# Shaping a nanobody to a helical face of an arsenite-dependent repressor

The chemical problem at this site is a mixed surface: short hydrophobic stretches of helix are interleaved with acids, bases and amides, so a binder must cover carbon without stranding polar groups. The target is an arsenite-dependent repressor from Ferroplasma, possibly just one domain of it, and the binder is a nanobody. Every structure, and every verdict on whether binding rises, falls or holds, comes from computation rather than measurement.

Target: MEKIRDVNIYKMLSDEIRLHIMKLLSEKDMPVSDIVNALNIEQPLISHKLKELRENGMTISRKSGKNIIYSISDTLLEDVLRVTENAGNKLDLACNCVECDNNDK

Starting nanobody: QVQLVESGGGLVQAGGSLRLSCAASGFTFLVVAMAWYRQAPGKEREWVAAILLLIGATRYADSVKGRFTISRDNAKNTVYLQMNSLKPEDTAVYYCNVVELPEDAGPRNYWGQGTQVTVSA

Here is the predicted structure of the unmutated complex.
Amino acid sequence: MEKIRDVNIYKMLSDEIRLHIMKLLSEKDMPVSDIVNALNIEQPLISHKLKELRENGMTISRKSGKNIIYSISDTLLEDVLRVTENAGNKLDLACNCVECDNNDK
Amino acid sequence: QVQLVESGGGLVQAGGSLRLSCAASGFTFLVVAMAWYRQAPGKEREWVAAILLLIGATRYADSVKGRFTISRDNAKNTVYLQMNSLKPEDTAVYYCNVVELPEDAGPRNYWGQGTQVTVSA
Repeated sequence: MEKIRDVNIYKMLSDEIRLHIMKLLSEKDMPVSDIVNALNIEQPLISHKLKELRENGMTISRKSGKNIIYSISDTLLEDVLRVTENAGNKLDLACNCVECDNNDK
Repeated sequence: QVQLVESGGGLVQAGGSLRLSCAASGFTFLVVAMAWYRQAPGKEREWVAAILLLIGATRYADSVKGRFTISRDNAKNTVYLQMNSLKPEDTAVYYCNVVELPEDAGPRNYWGQGTQVTVSA
């Protein structure tokens, strides 16, 4: 992992499935089976996304018995997730002021 | 006590529309996804659509893309499935699914009792 980290962070978080996995892992550590169960997405796709996240330093894993438990790699990534969510909410409010009855976002 | 109440099913002619609703209540922990599944007679239950609530993204099975829209009501745990351009192969019992993430356990799936959708040729 000798890549520029901030570019890799943005690349990894730009995918909806990877982003959702990272937000799940910011709540708690999980085995693949729990991530699959939480997303209702087929396990090969989840495993592929987890491999991408791990290879780019976004997650770490450990064995616990027969299970592999995934964790967010650094609490600073949790801060990135929180700040970008807050920024998105703030931008959305500024954009949607005219349409006060629309809350799809 | 978690409750899922589905409604909106019925009989419709091919090309018609239906809107399914699922009112979900009684959750103690974070709700992370809401989805619709369907099961035709003699077939396995299949995923149709989902909302990934942590990011607000929607996903669809290929067989329904462009015809079905999943959505939710503002700040409520109510999920909808708008079904347009219905085909006889859409005939199935449709099930609401909600995923809760407890603090001290893995994700919990909750299922509705199902609502019948029948599309006549």

Numbering is sequential along each chain, not an antibody scheme. Substitutions are always in the nanobody, and each mutant is compared with the parent sequence, the best design so far.

## Mutant 1: L30K, L52W, G56R

In CDR1, Leu30 rests against target Glu27. In CDR2, Leu52 meets target His20, and Gly56 has no consistent partner. The mutant scores above the start and becomes the parent sequence.

Lys30 forms a salt bridge with Glu27. Trp52 spreads across target Ile17, His20 and Ile41 and hydrogen-bonds to the Leu39 backbone, while Arg56 reaches target Asn89 and Asp92. Charge pairing and greater burial probably help, though their shares cannot be separated.

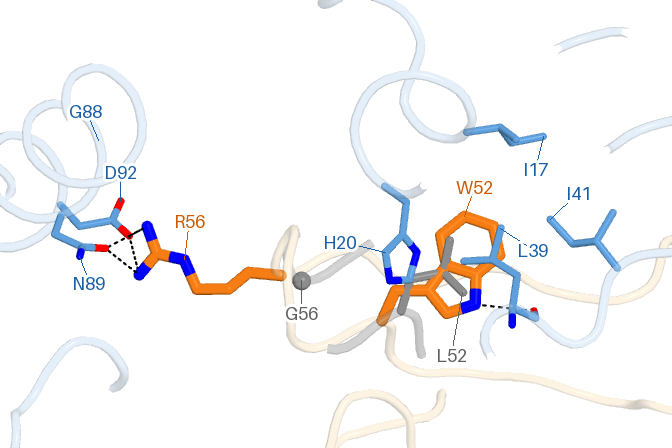
L52W and G56R near Ile17, His20, Ile41, Asn89 and Asp92, with old side chains gray, new ones orange and target residues blue. Dashes in these pictures mark polar contacts in a single prediction; the description keeps to bonds found in a majority of the models.

## Mutant 2: L54M, E103K

Leu54 lies against target His20, Lys23 and Leu24, and Glu103 in CDR3 only grazes target Lys28. The pair is predicted to improve binding and is kept.

Met54 preserves those contacts and extends to target Glu27, while Lys103 makes a backbone hydrogen bond to Lys28. Methionine's flexible reach may contribute, as may removing an acid from a positively charged neighborhood.

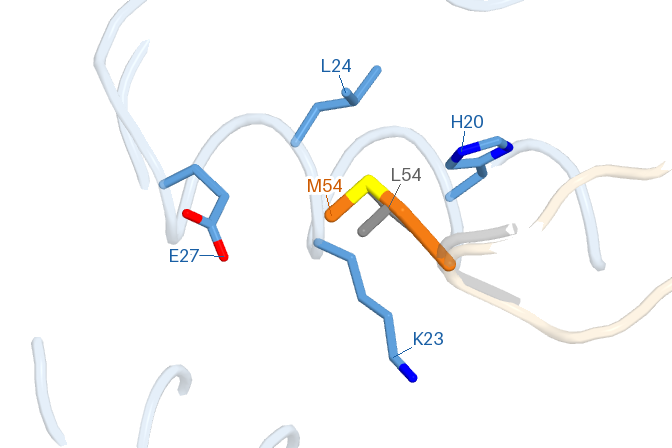
L54M beside target His20, Lys23, Leu24 and Glu27.

## Mutant 3: G106P, P107V

Gly106 skims target Lys28 and Asp34, and Pro107 sits on target Asp34 and Ala38. This mutant scores above the parent sequence and replaces it.

Pro106 remains peripheral, but Val107 also meets target Asn37. Plausibly, the branched side chain fits this helix better while the relocated proline stiffens the loop.

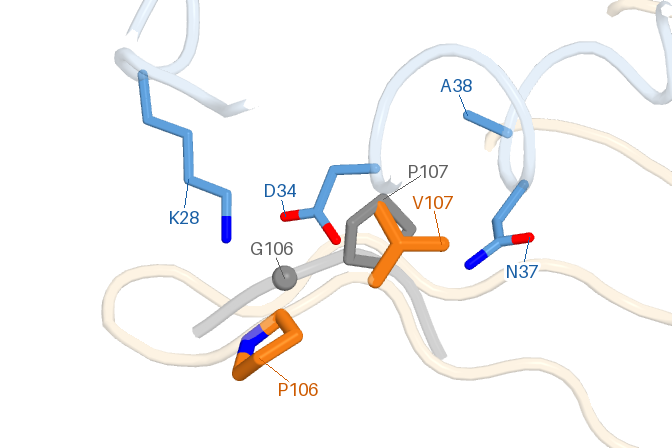
G106P and P107V with target Lys28, Asp34, Asn37 and Ala38.

## Mutant 4: M54L, R56G, V107P

These reversions remove Met54 from target His20, Lys23, Leu24 and Glu27, Arg56 from Asn89 and Asp92, and Val107 from Asp34, Asn37 and Ala38. Together they are predicted to impair binding, so the parent sequence stands.

Leu54 falls short of Glu27, Gly56 loses its partners and Pro107 misses Asn37. Any of these losses could be responsible.

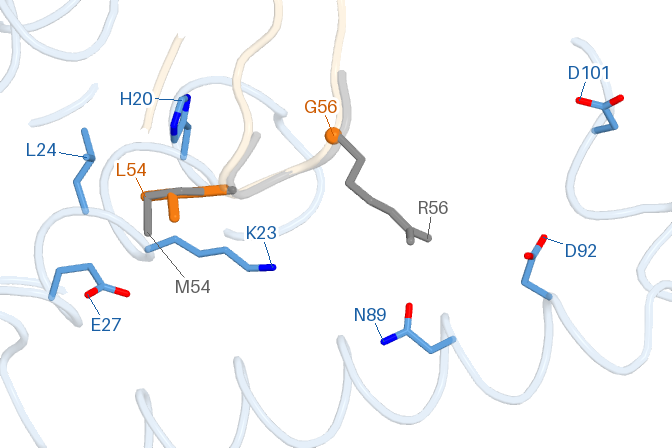
M54L and R56G near target His20, Leu24, Glu27, Asn89 and Asp92.

## Mutant 5: F29G, R56G, V107P

Phe29 has no regular contact with the target, Arg56 engages its Asn89 and Asp92, and Val107 covers its Asp34, Asn37 and Ala38. The combination scores below the parent sequence and is dropped.

Gly29 and Gly56 make no lasting contacts, and Pro107 retains only Asp34. With Met54 intact, suspicion falls on the reversions shared with mutant 4.

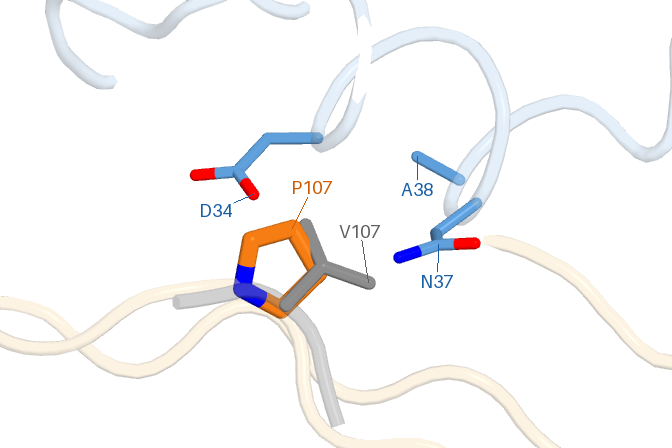
V107P against target Asp34, Asn37 and Ala38.

## Mutant 6: V107A

Here only Val107 changes, where it lies on target Asp34, Asn37 and Ala38. Alanine is predicted to impair binding and is not kept.

Ala107 merely brushes Asp34. This isolated substitution suggests that valine's branched carbons supply useful coverage of the helix.

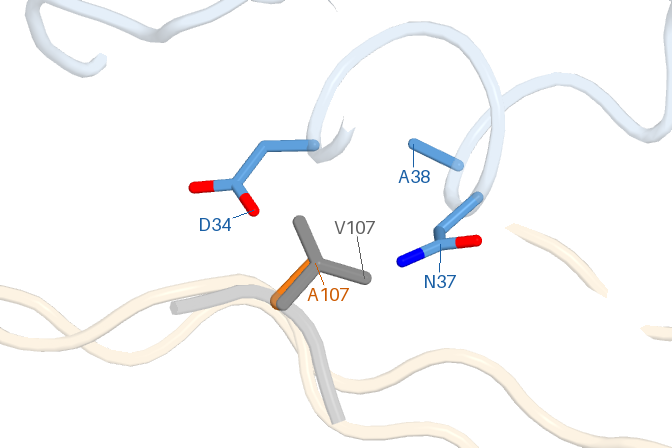
V107A beside target Asp34, Asn37 and Ala38.

## Mutant 7: A35P, R59Y

Ala35 lightly contacts target Asn40, and Arg59 just reaches target Ile17 and Ile41. The parent sequence stays, because this mutant scores below it.

Tyr59 gains a hydrogen bond and packing with target Glu16, while Pro35 loses touch with the target. The contacts hardly explain the decline, though proline might disturb the nanobody strand that carries it.

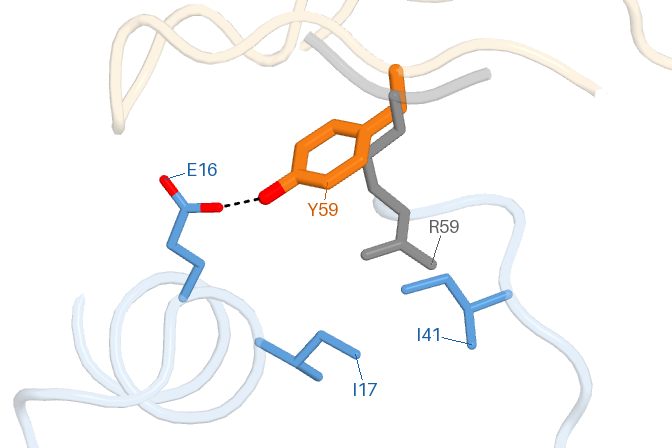
R59Y with target Glu16, Ile17 and Ile41.

## Mutant 8: F29G, A33N, P102R

Phe29 still lacks a partner, Ala33 grazes target Ala38, and the Pro102 backbone hydrogen-bonds to target Lys28. These substitutions are predicted to improve binding, and all are carried forward.

Asn33 hydrogen-bonds to the Ala38 backbone, Arg102 keeps the main-chain link, and Gly29 remains unengaged. The new amide bond is the most visible explanation, but altered loop flexibility could also matter.

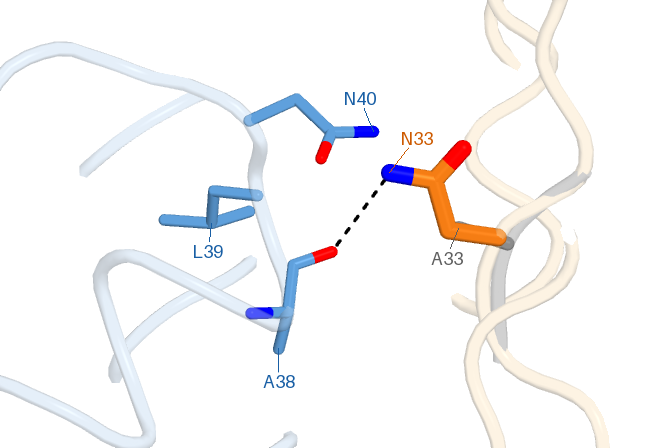
A33N beside target Ala38, Leu39 and Asn40.

## Mutant 9: P106R

Pro106 makes only glancing contact with target Lys28 and Asp34. With arginine here, the design scores below the parent sequence and is set aside.

Arg106 gains a hydrogen bond to target Ser33 and a salt bridge with Asp34. However, nanobody Val107 loses its backbone bond to Asp34, and Arg56 loses its salt bridge to target Asp92. The new pairing may come at the expense of the wider fit.

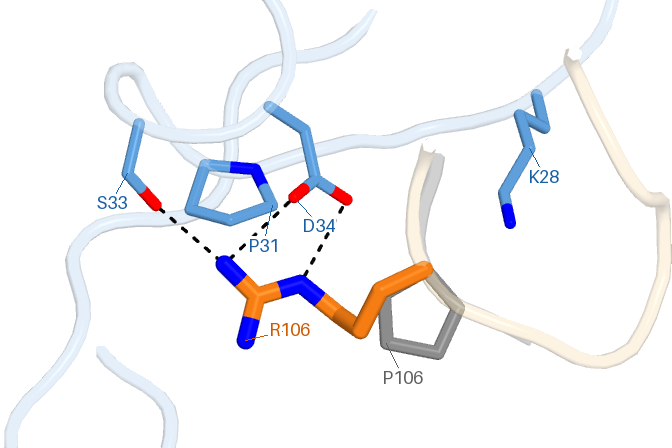
P106R near target Lys28, Pro31, Ser33 and Asp34.

## Mutant 10: V32I

Val32, in CDR1, only skims target His20. The extra carbon is predicted to improve binding, giving a new parent sequence.

Ile32 lightly touches target Leu24 and Ala38, while nanobody Met54 loses contact with target Glu27. Better filling of a hydrophobic gap is possible, but such faint contacts explain little.

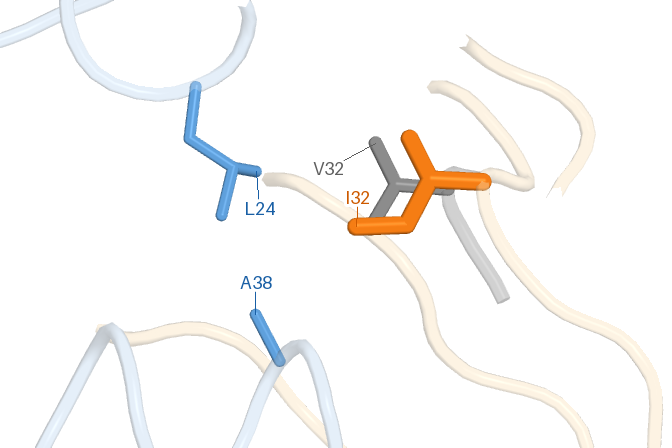
V32I with target Leu24 and Ala38.

## Mutant 11: M54N, R56Y, V107S

Met54 covers target His20, Lys23 and Leu24, Arg56 pairs with Asn89 and Asp92, and Val107 lies along Asp34, Asn37 and Ala38. The mutant scores far below the parent sequence and is discarded.

Asn54 keeps its backbone bond to Lys23 but packs only against His20, and Tyr56 merely grazes target Glu85 and Asn89. Ser107 adds hydrogen bonds to Asp34 and Asn37, which apparently cannot repay the lost nonpolar coverage and charge pairing.

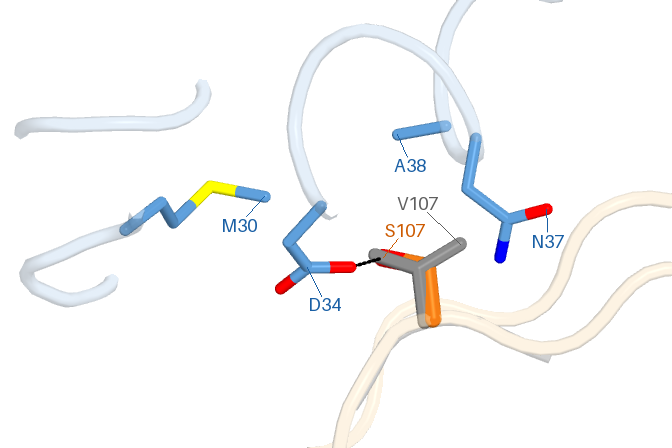
V107S near target Met30, Asp34, Asn37 and Ala38.

## Mutant 12: K30N, N33F, M54Q

Lys30 pairs with target Glu27, Asn33 bonds to the target Ala38 backbone, and Met54 covers target His20, Lys23 and Leu24. The set is predicted to impair binding severely and is not retained.

The complex cannot be modelled reliably, so new contacts are unknown. Lost charge, crowding by phenylalanine and a polar group over Leu24 are all candidate causes.

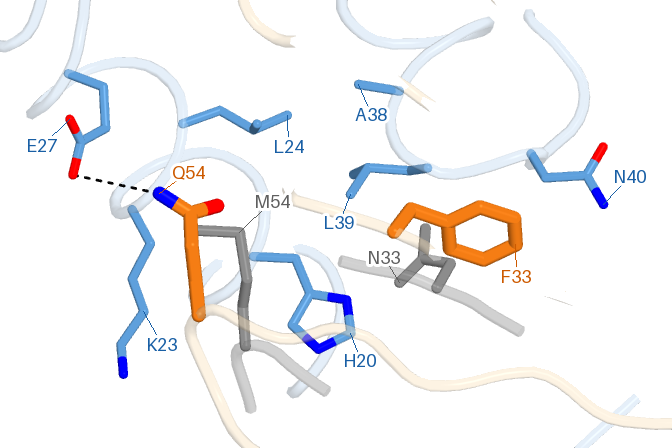
M54Q and N33F with target His20, Lys23, Leu24, Ala38 and Asn40.

## Mutant 13: W52F, R56G, A105E

Trp52 spans target Glu16, Ile17, His20, Leu39 and Ile41. Arg56 engages target Asn89 and Asp92, and the Ala105 backbone bonds to target Lys28. Scoring far below the parent sequence, this mutant goes no further.

Phe52 reaches only His20, Gly56 disengages and Glu105 preserves the backbone bond. The smaller ring's reduced footprint is a likely contributor, though it is not tested alone.

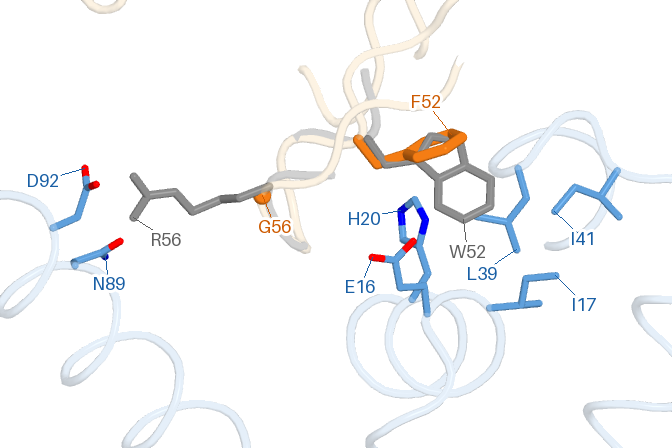
W52F and R56G near target Ile17, His20, Leu39, Ile41, Asn89 and Asp92.

## Mutant 14: N33S, N109D

Asn33 bonds to the target Ala38 backbone, and Asn109 to target Asn40 and the Asn37 backbone. Replacing both is predicted to impair binding, so the asparagines stay.

Ser33 only brushes Ala38 and Asn40, and Asp109 has no stable partner. Serine is probably too short, and aspartate cannot donate a hydrogen bond to a backbone carbonyl.

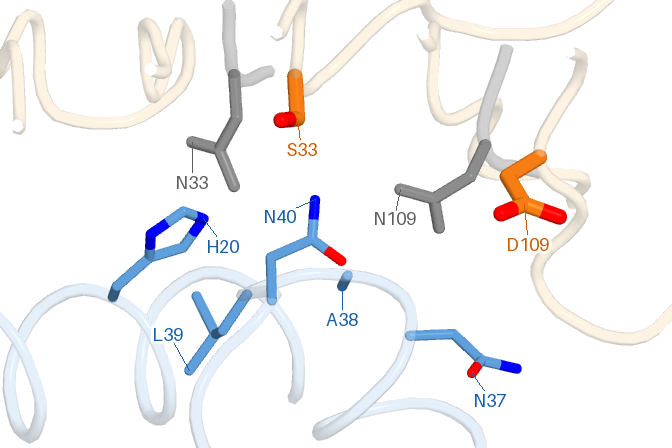
N33S and N109D beside target Asn37, Ala38, Leu39 and Asn40.

## Mutant 15: N97S, L101V

In CDR3, Asn97 grazes target Asn40 and Leu101 leans on target Glu27. This pair scores far below the parent sequence, which is retained.

Ser97 loses contact, Val101 meets target Lys28 instead, and nanobody Asn109 loses its bonds to target Asn37 and Asn40. The shorter side chains may leave CDR3 seated differently.

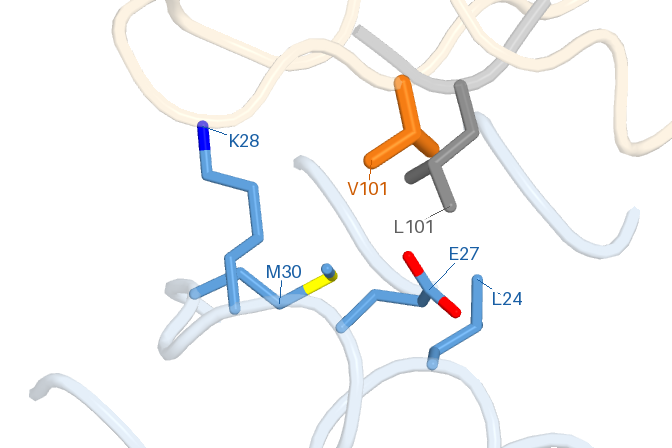
L101V with target Leu24, Glu27, Lys28 and Met30.

## Mutant 16: R56S, N109H

Arg56 bonds with target Asn89 and Asp92, and Asn109 with target Asn37 and Asn40. The mutant scores about level with the parent sequence and does not replace it.

Ser56 makes no persistent contact, while His109 keeps the bond to the Asn37 backbone. Arg56 therefore seems dispensable here, unless histidine or small gains elsewhere offset its loss.

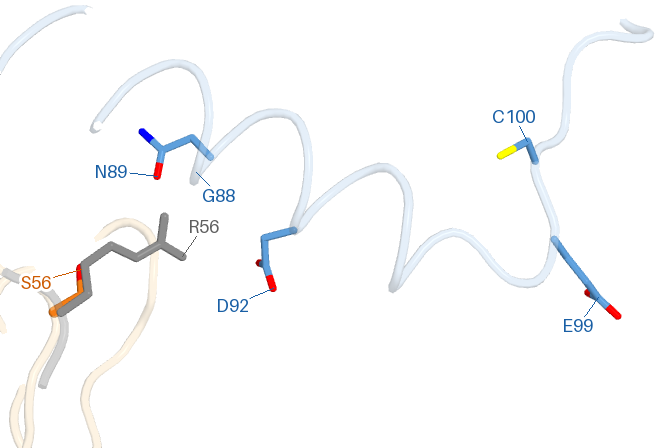
R56S near target Gly88, Asn89 and Asp92.

## What the target asks of a binder

The best design is mutant 10, which scores far above the start and has a confidently predicted interface.

Final nanobody: QVQLVESGGGLVQAGGSLRLSCAASGFTGKVINMAWYRQAPGKEREWVAAIWLMIRATRYADSVKGRFTISRDNAKNTVYLQMNSLKPEDTAVYYCNVVELRKDAPVRNYWGQGTQVTVSA

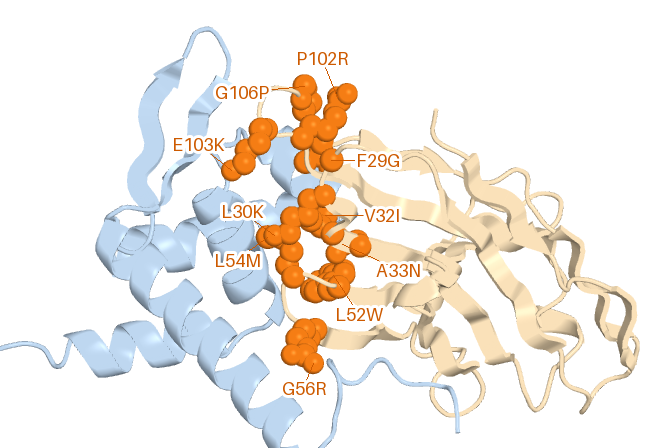
The final complex, with the target pale blue, the nanobody pale orange and side chains that differ from the start as orange spheres.

The predictions favor a broad hydrophobic CDR2. Trp52 covers the target's Ile17, His20, Leu39 and Ile41, while Met54 and Ile55 lie along its helix from Glu16 to Leu24. Medium aliphatic side chains suit the other patches: nanobody Leu101 against target Glu27, and Val99 and Val107 around target Ala38. Only Val107 and the lightly contacting Ile32 are supported by substitutions tested alone.

Around these, the models favor hydrogen-bond donors for the target backbone, with Asn33 facing Ala38 and Asn or His at 109 facing Asn37. The nanobody's main chain at 102 and 105 holds target Lys28. Its Lys30, Arg59 and Arg56 pair with target Glu27, Glu16 and Asp92 respectively, although Arg56 appears replaceable.

The predictions argue against alanine at 107 and arginine in place of Pro106. From combined substitutions, they also disfavor smaller side chains at 52 or 101, polar ones at 54 or 107, and an acid at 109. An added hydrogen bond or salt bridge is not expected to help if it costs the surrounding fit.